# Nanobody design against an SRPBCC domain-containing protein

The target is an SRPBCC domain-containing protein from Bacillota.

Target sequence: MYKDINLNIHYSSPEEIWHKINEVYKSMPYWAGNDNEVKWIGKDVDLWASVEPSGIQIAGIMPDYIWNEWYSSLRHKLTESLGYEIGEPEEGYAFKYWG

Starting nanobody binder, numbered sequentially: QVQLVESGGGLVQAGASLRLSCAASGSISSGADIFFGWYRQAPGKQRELVAAINYPTGRTNYADSVKGRFTISRDRAKNMVYLQMNSLKPEDTAVYYCNFVQFRGFRWTESWGQGTQVTVSS

Predicted complex (target, then binder):
């Protein structure tokens, strides 16, 4: 039930990339955030996002059957919006914007 | 608003060391994801990120071209970020810029210093 993943989006990505990421975040089910917080809240759902040196982080609690669809949708929307394949760096997904 | 001032650049021979400093002033938000980076830009080339530090945690990233030679560090009490550059090579010649990026929810803010010239002669 605990989730903690990093995606191949580096903190040094250009401003337009962050604007696109924020629009995807708001489009995801359970969105409960605001201008100051990126979070998704529902029954048994408590996720947040942060920015880490190893890539953006999505972490928290979500049942596996909800997570499988939610996470797949997140990756798909980010891939379409950002124009490159989004996934976990430890699974071989390269960073496009580093420096 | 965070303001950045670099210092410590100069002319040195290959193999020498230099230490760059970046003094940060202004309000740094508690609870934000905060990164300082050293970028460099040689004439006719694109600016490139050389080293970065997550300011609260101290975790670092380096470009492959400088790993093992450059070290980024911070002193949170003084709001200072440093770049220790050892075993300098002529290809390290560039203007070095301190960069600050802060994330709070959807808010992304960025500041740049004025730059400091590093010249490495052969």
């Amino acid at each position: 039930m605990y989730k903690d993943i990093n995606l191949n989006i580096h903190y040094s990505s250009p401003e337009e990339i962050w604007h696109k990421i924020n629009e995807v975040y708001k489009s995801m089910p359970y969105w409960a955030g605001n201008d100051n917080e990126v979070k998704w809240i529902g029954k048994d759902v408590d996720l947040w996002a942060s920015v880490e040196p190893s890539g953006i982080q999505i972490a928290g609690i979500m049942p596996d059957y909800i997570w499988n669809e939610w996470y797949s949708s997140l990756r798909h929307k980010l891939t379409e919006s950002l124009g490159y394949e989004i996934g976990e760096p430890e699974e071989g997904y390269a960073f496009k914007y580093w420096g | 608003q965070v303001q950045l001032v670099e210092s410590g650049g100069g002319l040195v021979q290959a193999g020498a060391s230099l230490r760059l400093s970046c003094a940060a002033s202004g309000s740094i938000s508690s609870g934000a994801d905060i990164f300082f980076g050293w970028y460099r830009q040689a004439p006719g080339k694109q600016r490139e990120l050389v080293a970065a530090i997550n300011y609260p945690t101290g975790r670092t990233n380096y470009a492959d071209s400088v790993k093992g030679r450059f070290t980024i560090s911070r002193d949170r009490a003084k709001n200072m970020v440093y770049l220790q550059m050892n075993s300098l090579k002529p290809e390290d010649t560039a203007v070095y810029y301190c960069n600050f990026v802060q994330f709070r929810g959807f808010r992304w803010t960025e500041s740049w210093g004025q730059g400091t010239q590093v010249t490495v002669s052969s």

All structures and binding changes here are computed predictions, unconfirmed by measurement.

Round 1. In binder CDR3, Phe106 touches target Asn22, Lys26, Trp31, Asn34, Asp35 and Val38, and shares a backbone hydrogen bond with Asp35. Is Phe106→Gly a predicted gain, loss, or neutral for binding? Result: A large loss. No reliable pose emerges, suggesting that the ring anchors the loop in this sequence.

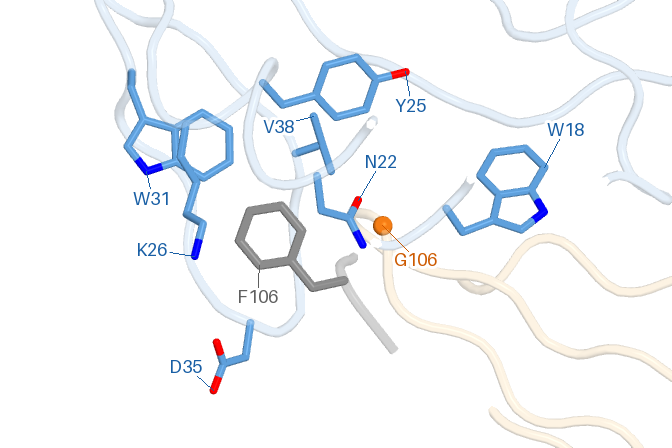
Phe106→Gly overlaid on the earlier pose near target Asn22, Trp31 and Asp35, with the old side chain gray, the new residue orange and the target blue. The close-ups each come from a single predicted structure, whose polar contacts are dashed; a bond that most other predictions lack is treated as absent in the text.

Round 2. Binder Phe103, in CDR3, rests against target Tyr11, Trp18 and Val51. Does Phe103→Leu leave predicted affinity intact? Result: No, it drops. Leucine keeps Trp18 and Val51 but misses Tyr11, and hydrogen bonds shift elsewhere. The smaller side chain probably fills this hydrophobic patch less well here.

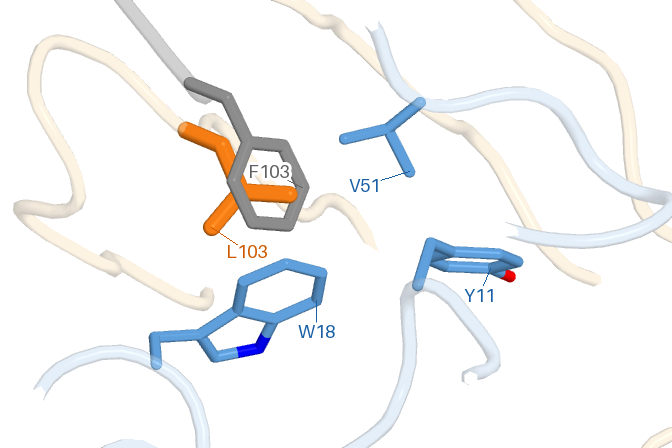
Phe103→Leu beside target Tyr11, Trp18 and Val51.

Round 3. Is predicted binding gained or reduced when Phe103→Met and Phe106→Val replace both of those rings? Result: Greatly reduced. Methionine retains all three partners, while valine keeps only target Asn22 and the backbone bond to Asp35. Lost packing at 106 is a plausible cause, though neither change is tested alone.

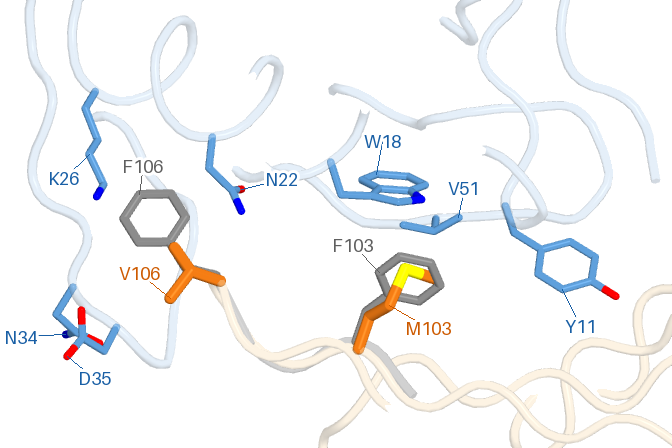
Phe103→Met and Phe106→Val with target Tyr11, Trp18, Asn22, Asp35 and Val51.

Round 4. Phe103→Pro replaces the binder ring lying against target Tyr11, Trp18 and Val51. Is the predicted effect gain, loss, or neutral? Result: A large loss. The binder cannot be placed with confidence. Proline likely both removes packing and distorts the loop.

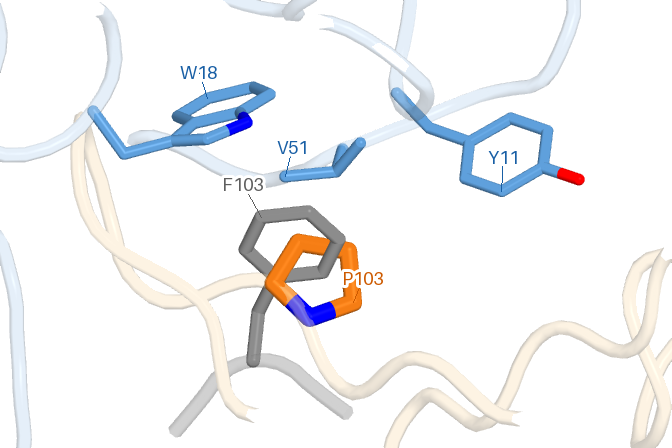
Phe103→Pro overlaid on the earlier pose, with target Tyr11, Trp18 and Val51.

Round 5. Binder Arg59, in CDR2, touches target Pro53, and Gly105, in CDR3, shares a backbone hydrogen bond with target Asn36. Do Arg59→Tyr and Gly105→Gln leave predicted affinity intact? Result: No, it falls sharply. There is no dependable pose to explain why, though losing glycine's flexibility may contribute.

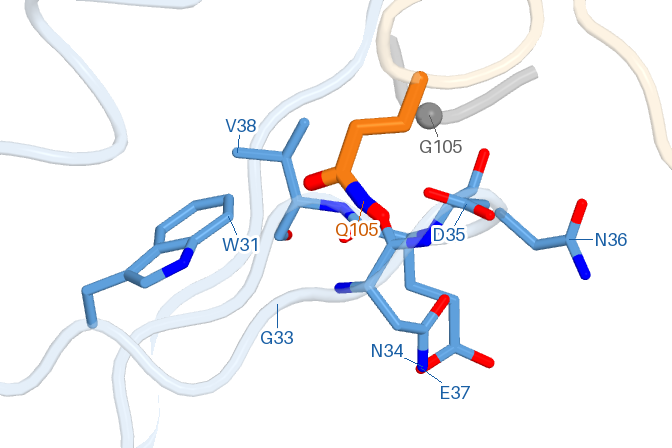
Gly105→Gln near target Asn34, Asp35, Asn36 and Glu37.

Round 6. In binder CDR1, Phe35 contacts target Tyr11, Val51, Glu52 and Pro53. Is predicted binding gained or reduced with Phe35→Ile? Result: Gained, and this variant replaces the starting design as the parent sequence. Isoleucine touches the same four residues, and binder Asn61 loses its hydrogen bond to target His10, so the contacts do not explain the gain. A compact, branched side chain may simply fit better.

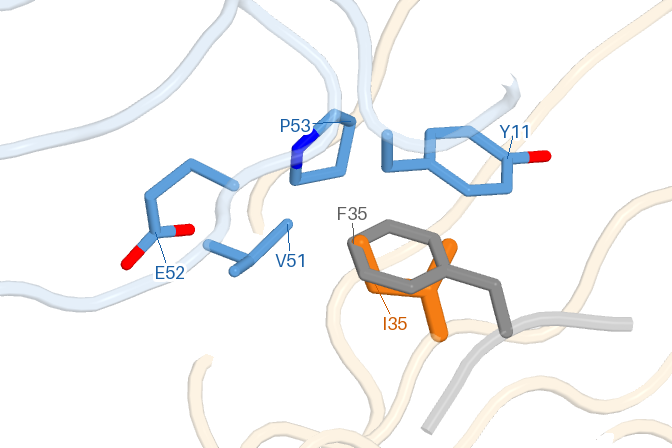
Phe35→Ile with target Tyr11, Val51, Glu52 and Pro53.

Round 7. Binder Asn54 and Asn61, in CDR2, both touch target Pro53, and Asn54 hydrogen-bonds to target Glu52. Label Asn54→Arg with Asn61→Thr: predicted gain, loss, or neutral? Result: Loss. Arginine forms a salt bridge with target Glu52 and bonds to the Val51 backbone, while threonine touches target Pro53 and Ser54. Binder Ala63 leaves target Trp98, so these additions may come at the expense of fit nearby.

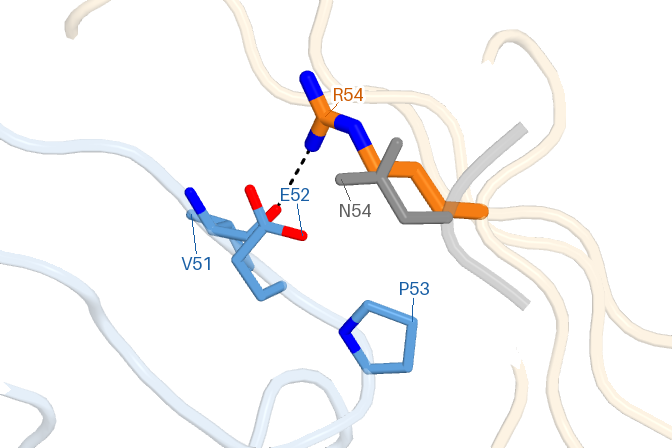
Asn54→Arg beside target Val51, Glu52 and Pro53.

Round 8. Binder Ile53, in CDR2, only grazes target Pro53. Does Ile53→Pro leave predicted affinity intact? Result: No, it drops steeply. No convincing complex forms. With so little direct contact at stake, proline probably disrupts the backbone supporting CDR2.

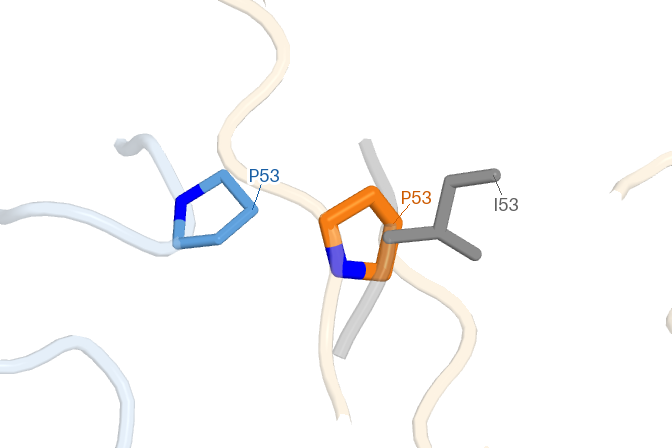
Binder Ile53→Pro overlaid on the earlier pose, beside target Pro53.

Round 9. Binder Gly105 pairs its backbone with that of target Asn36. Is predicted binding gained or reduced with Gly105→Ala? Result: Reduced. Alanine touches target Asn36 and Glu37, but the backbone bond disappears, as does the one from binder Phe106 to target Asp35. Even a methyl group seems to disturb this turn.

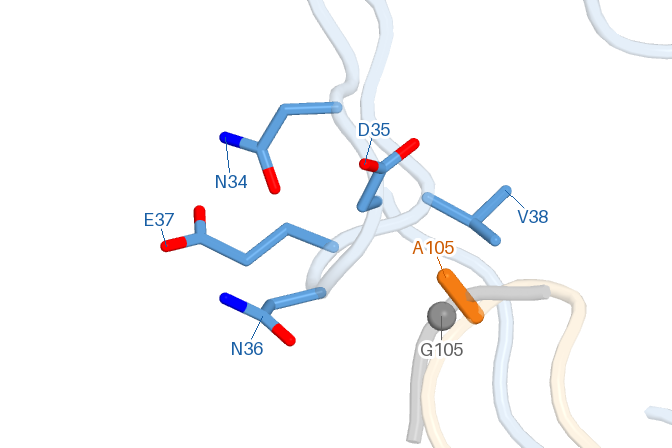
Gly105→Ala near target Asp35, Asn36 and Glu37.

Round 10. Binder Asp33, in CDR1, lies against target Ser50 and Val51 and hydrogen-bonds to the Val51 backbone. Is Asp33→Phe a predicted gain, loss, or neutral? Result: A large loss. Phenylalanine touches both residues but loses the bond, suggesting that this target strand needs a polar partner.

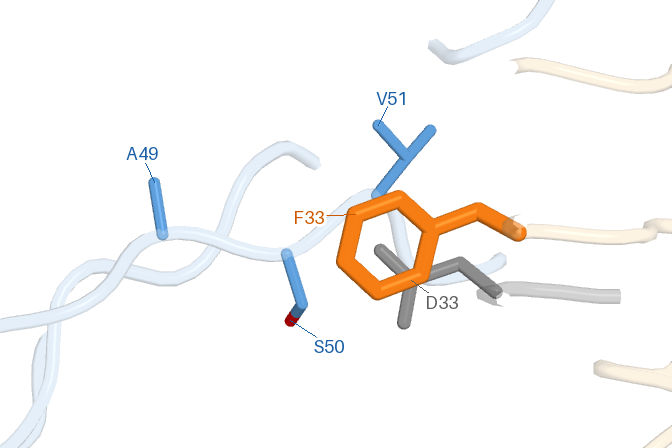
Asp33→Phe with target Ala49, Ser50 and Val51.

Round 11. Gly105→Asp again replaces the binder glycine bonded to target Asn36. Does it leave predicted affinity intact? Result: No, affinity drops. The backbone bond moves to target Asp35. Like charges may repel, but since neutral alanine also loses, a need for glycine's flexibility is the likelier explanation.

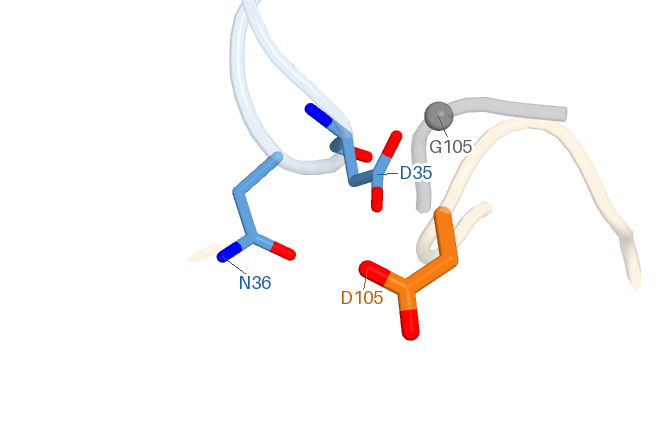
Gly105→Asp near target Asp35 and Asn36, with the old binder overlaid on the new pose.

Round 12. In the parent sequence, Phe103 touches target Tyr11, Trp18 and Val51, while Trp108, also in CDR3, has no lasting target contact. Is predicted binding gained or reduced with Phe103→Leu and Trp108→Lys? Result: Gained, and both changes are carried forward. Lysine hydrogen-bonds to the backbones of target Ser12 and Ser13, and meets Glu15 through packing and a bond from its own backbone. Leucine keeps target Trp18 and Val51, and binder Arg59 and Arg104 gain bonds to target Gln57 and Asn36, respectively. Lysine's flexible reach plausibly suits those backbone carbonyls, but it is never tested alone, so the gain belongs to the pair.

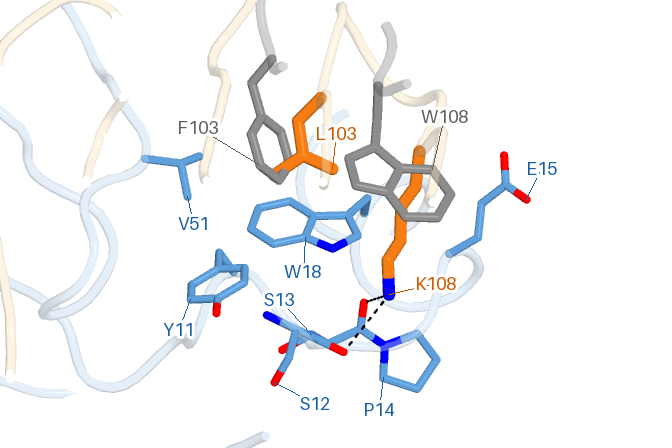
Phe103→Leu and Trp108→Lys with target Tyr11, Ser12, Ser13, Glu15, Trp18 and Val51.

Round 13. Binder Phe106 now touches target His19 and Asn22. In this parent sequence, is Phe106→Gly a predicted gain, loss, or neutral? Result: Gain, and the change is kept. Glycine forms a backbone bond with target His19. Binder Arg107 gains a salt bridge to target Asp35, Lys108 reaches target Trp18, and Thr57 bonds to target Glu52. Unlike in round 1, the ring has already lost most of its packing, so removing it probably lets the loop settle closer.

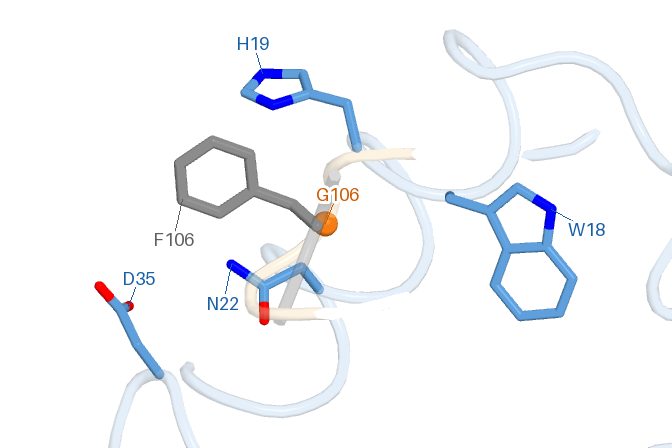
Phe106→Gly with target Trp18, His19, Asn22 and Asp35.

Round 14. Binder Gly31, in CDR1, brushes target Asn36, and Ala52, in CDR2, sits against target Tyr11 and Pro53. Do Gly31→Asn and Ala52→Trp leave predicted affinity intact? Result: No, it declines. Asparagine contacts Asn36, and tryptophan adds target His10, Trp98 and a bond to the Pro53 backbone. However, binder Ile35 loses target Glu52 and Pro53, and binder Leu49 loses Trp98. The bulky ring may displace its neighbors.

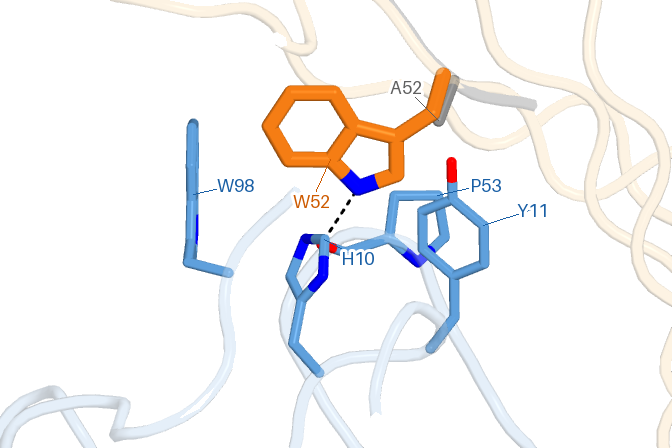
Ala52→Trp among target His10, Tyr11, Pro53 and Trp98.

Round 15. Binder Asn61 touches target Pro53 and Trp98, while Lys108 bonds to target Ser12, Ser13 and Glu15 and leans on Trp18. Is predicted binding gained or reduced with Asn61→Val and Lys108→Thr? Result: Greatly reduced. Valine touches target Pro53 and Ser54, and threonine keeps the packing but none of lysine's hydrogen bonds. Binder framework residues Tyr39 and Leu49 also lose contacts. Threonine is probably too short to reach the serines, though either change could contribute.

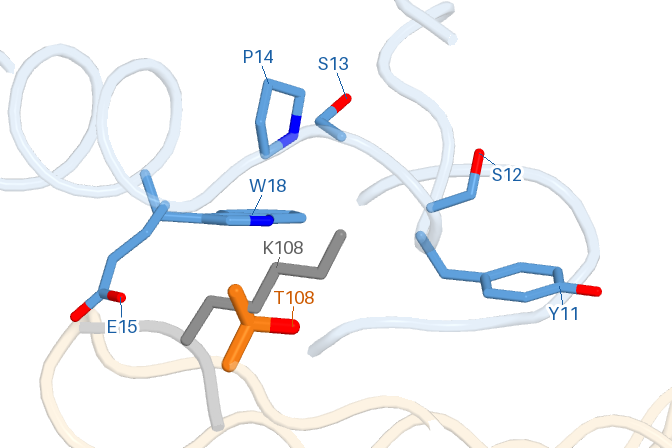
Lys108→Thr near target Ser12, Ser13, Glu15 and Trp18.

Round 16. Neither binder Ser30, in CDR1, nor Glu110, in CDR3, consistently touches the target. Label Ser30→Thr with Glu110→Gln: predicted gain, loss, or neutral? Result: About neutral, and the parent sequence stays. The new residues likewise make no stable contact. Binder Arg59 gains a salt bridge to target Glu52 as Arg107 loses its own to target Asp35, which may roughly balance.

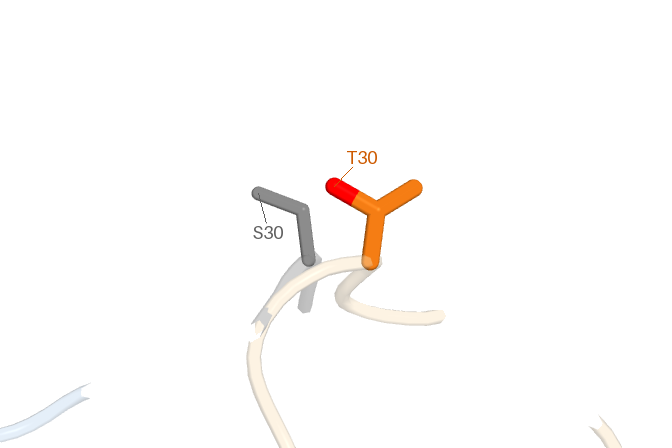
Ser30→Thr, with no target residue close enough to draw.

The best design comes from round 13 and carries Phe35→Ile, Phe103→Leu, Phe106→Gly and Trp108→Lys. It has a confidently modelled interface and is predicted to bind far better than the starting nanobody.

Final sequence: QVQLVESGGGLVQAGASLRLSCAASGSISSGADIIFGWYRQAPGKQRELVAAINYPTGRTNYADSVKGRFTISRDRAKNMVYLQMNSLKPEDTAVYYCNFVQLRGGRKTESWGQGTQVTVSS

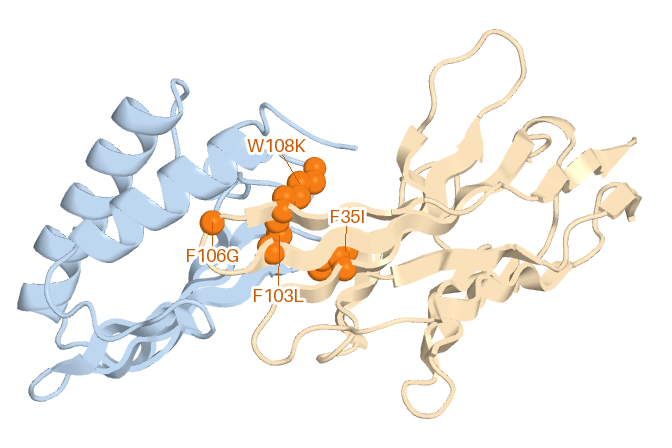
The final complex, with the target pale blue, the binder pale orange and the changed side chains as orange spheres.

The predictions favor a hydrophobic center, with binder Ile35, Ala52, Val101 and Leu103 covering target Tyr11, Trp18, Val51 and Pro53, and framework Tyr39 and Leu49 extending the contact to target Trp98 and Gly99. Around it they favor polar partners: binder Asp33 and Asn54 for the target strand at Val51 and Glu52, and a long hydrogen-bond donor, Lys108, for the backbone of target Ser12 and Ser13.

In CDR3 they favor glycine at 105, while position 106 depends on context: phenylalanine in the starting loop, but glycine once Ile35, Leu103 and Lys108 are present. They disfavor proline at binder positions 53 and 103 and phenylalanine at 33. Paired changes also caution, less firmly, against bulk at 52 or 54, branched replacements for Asn61, and shortening Lys108.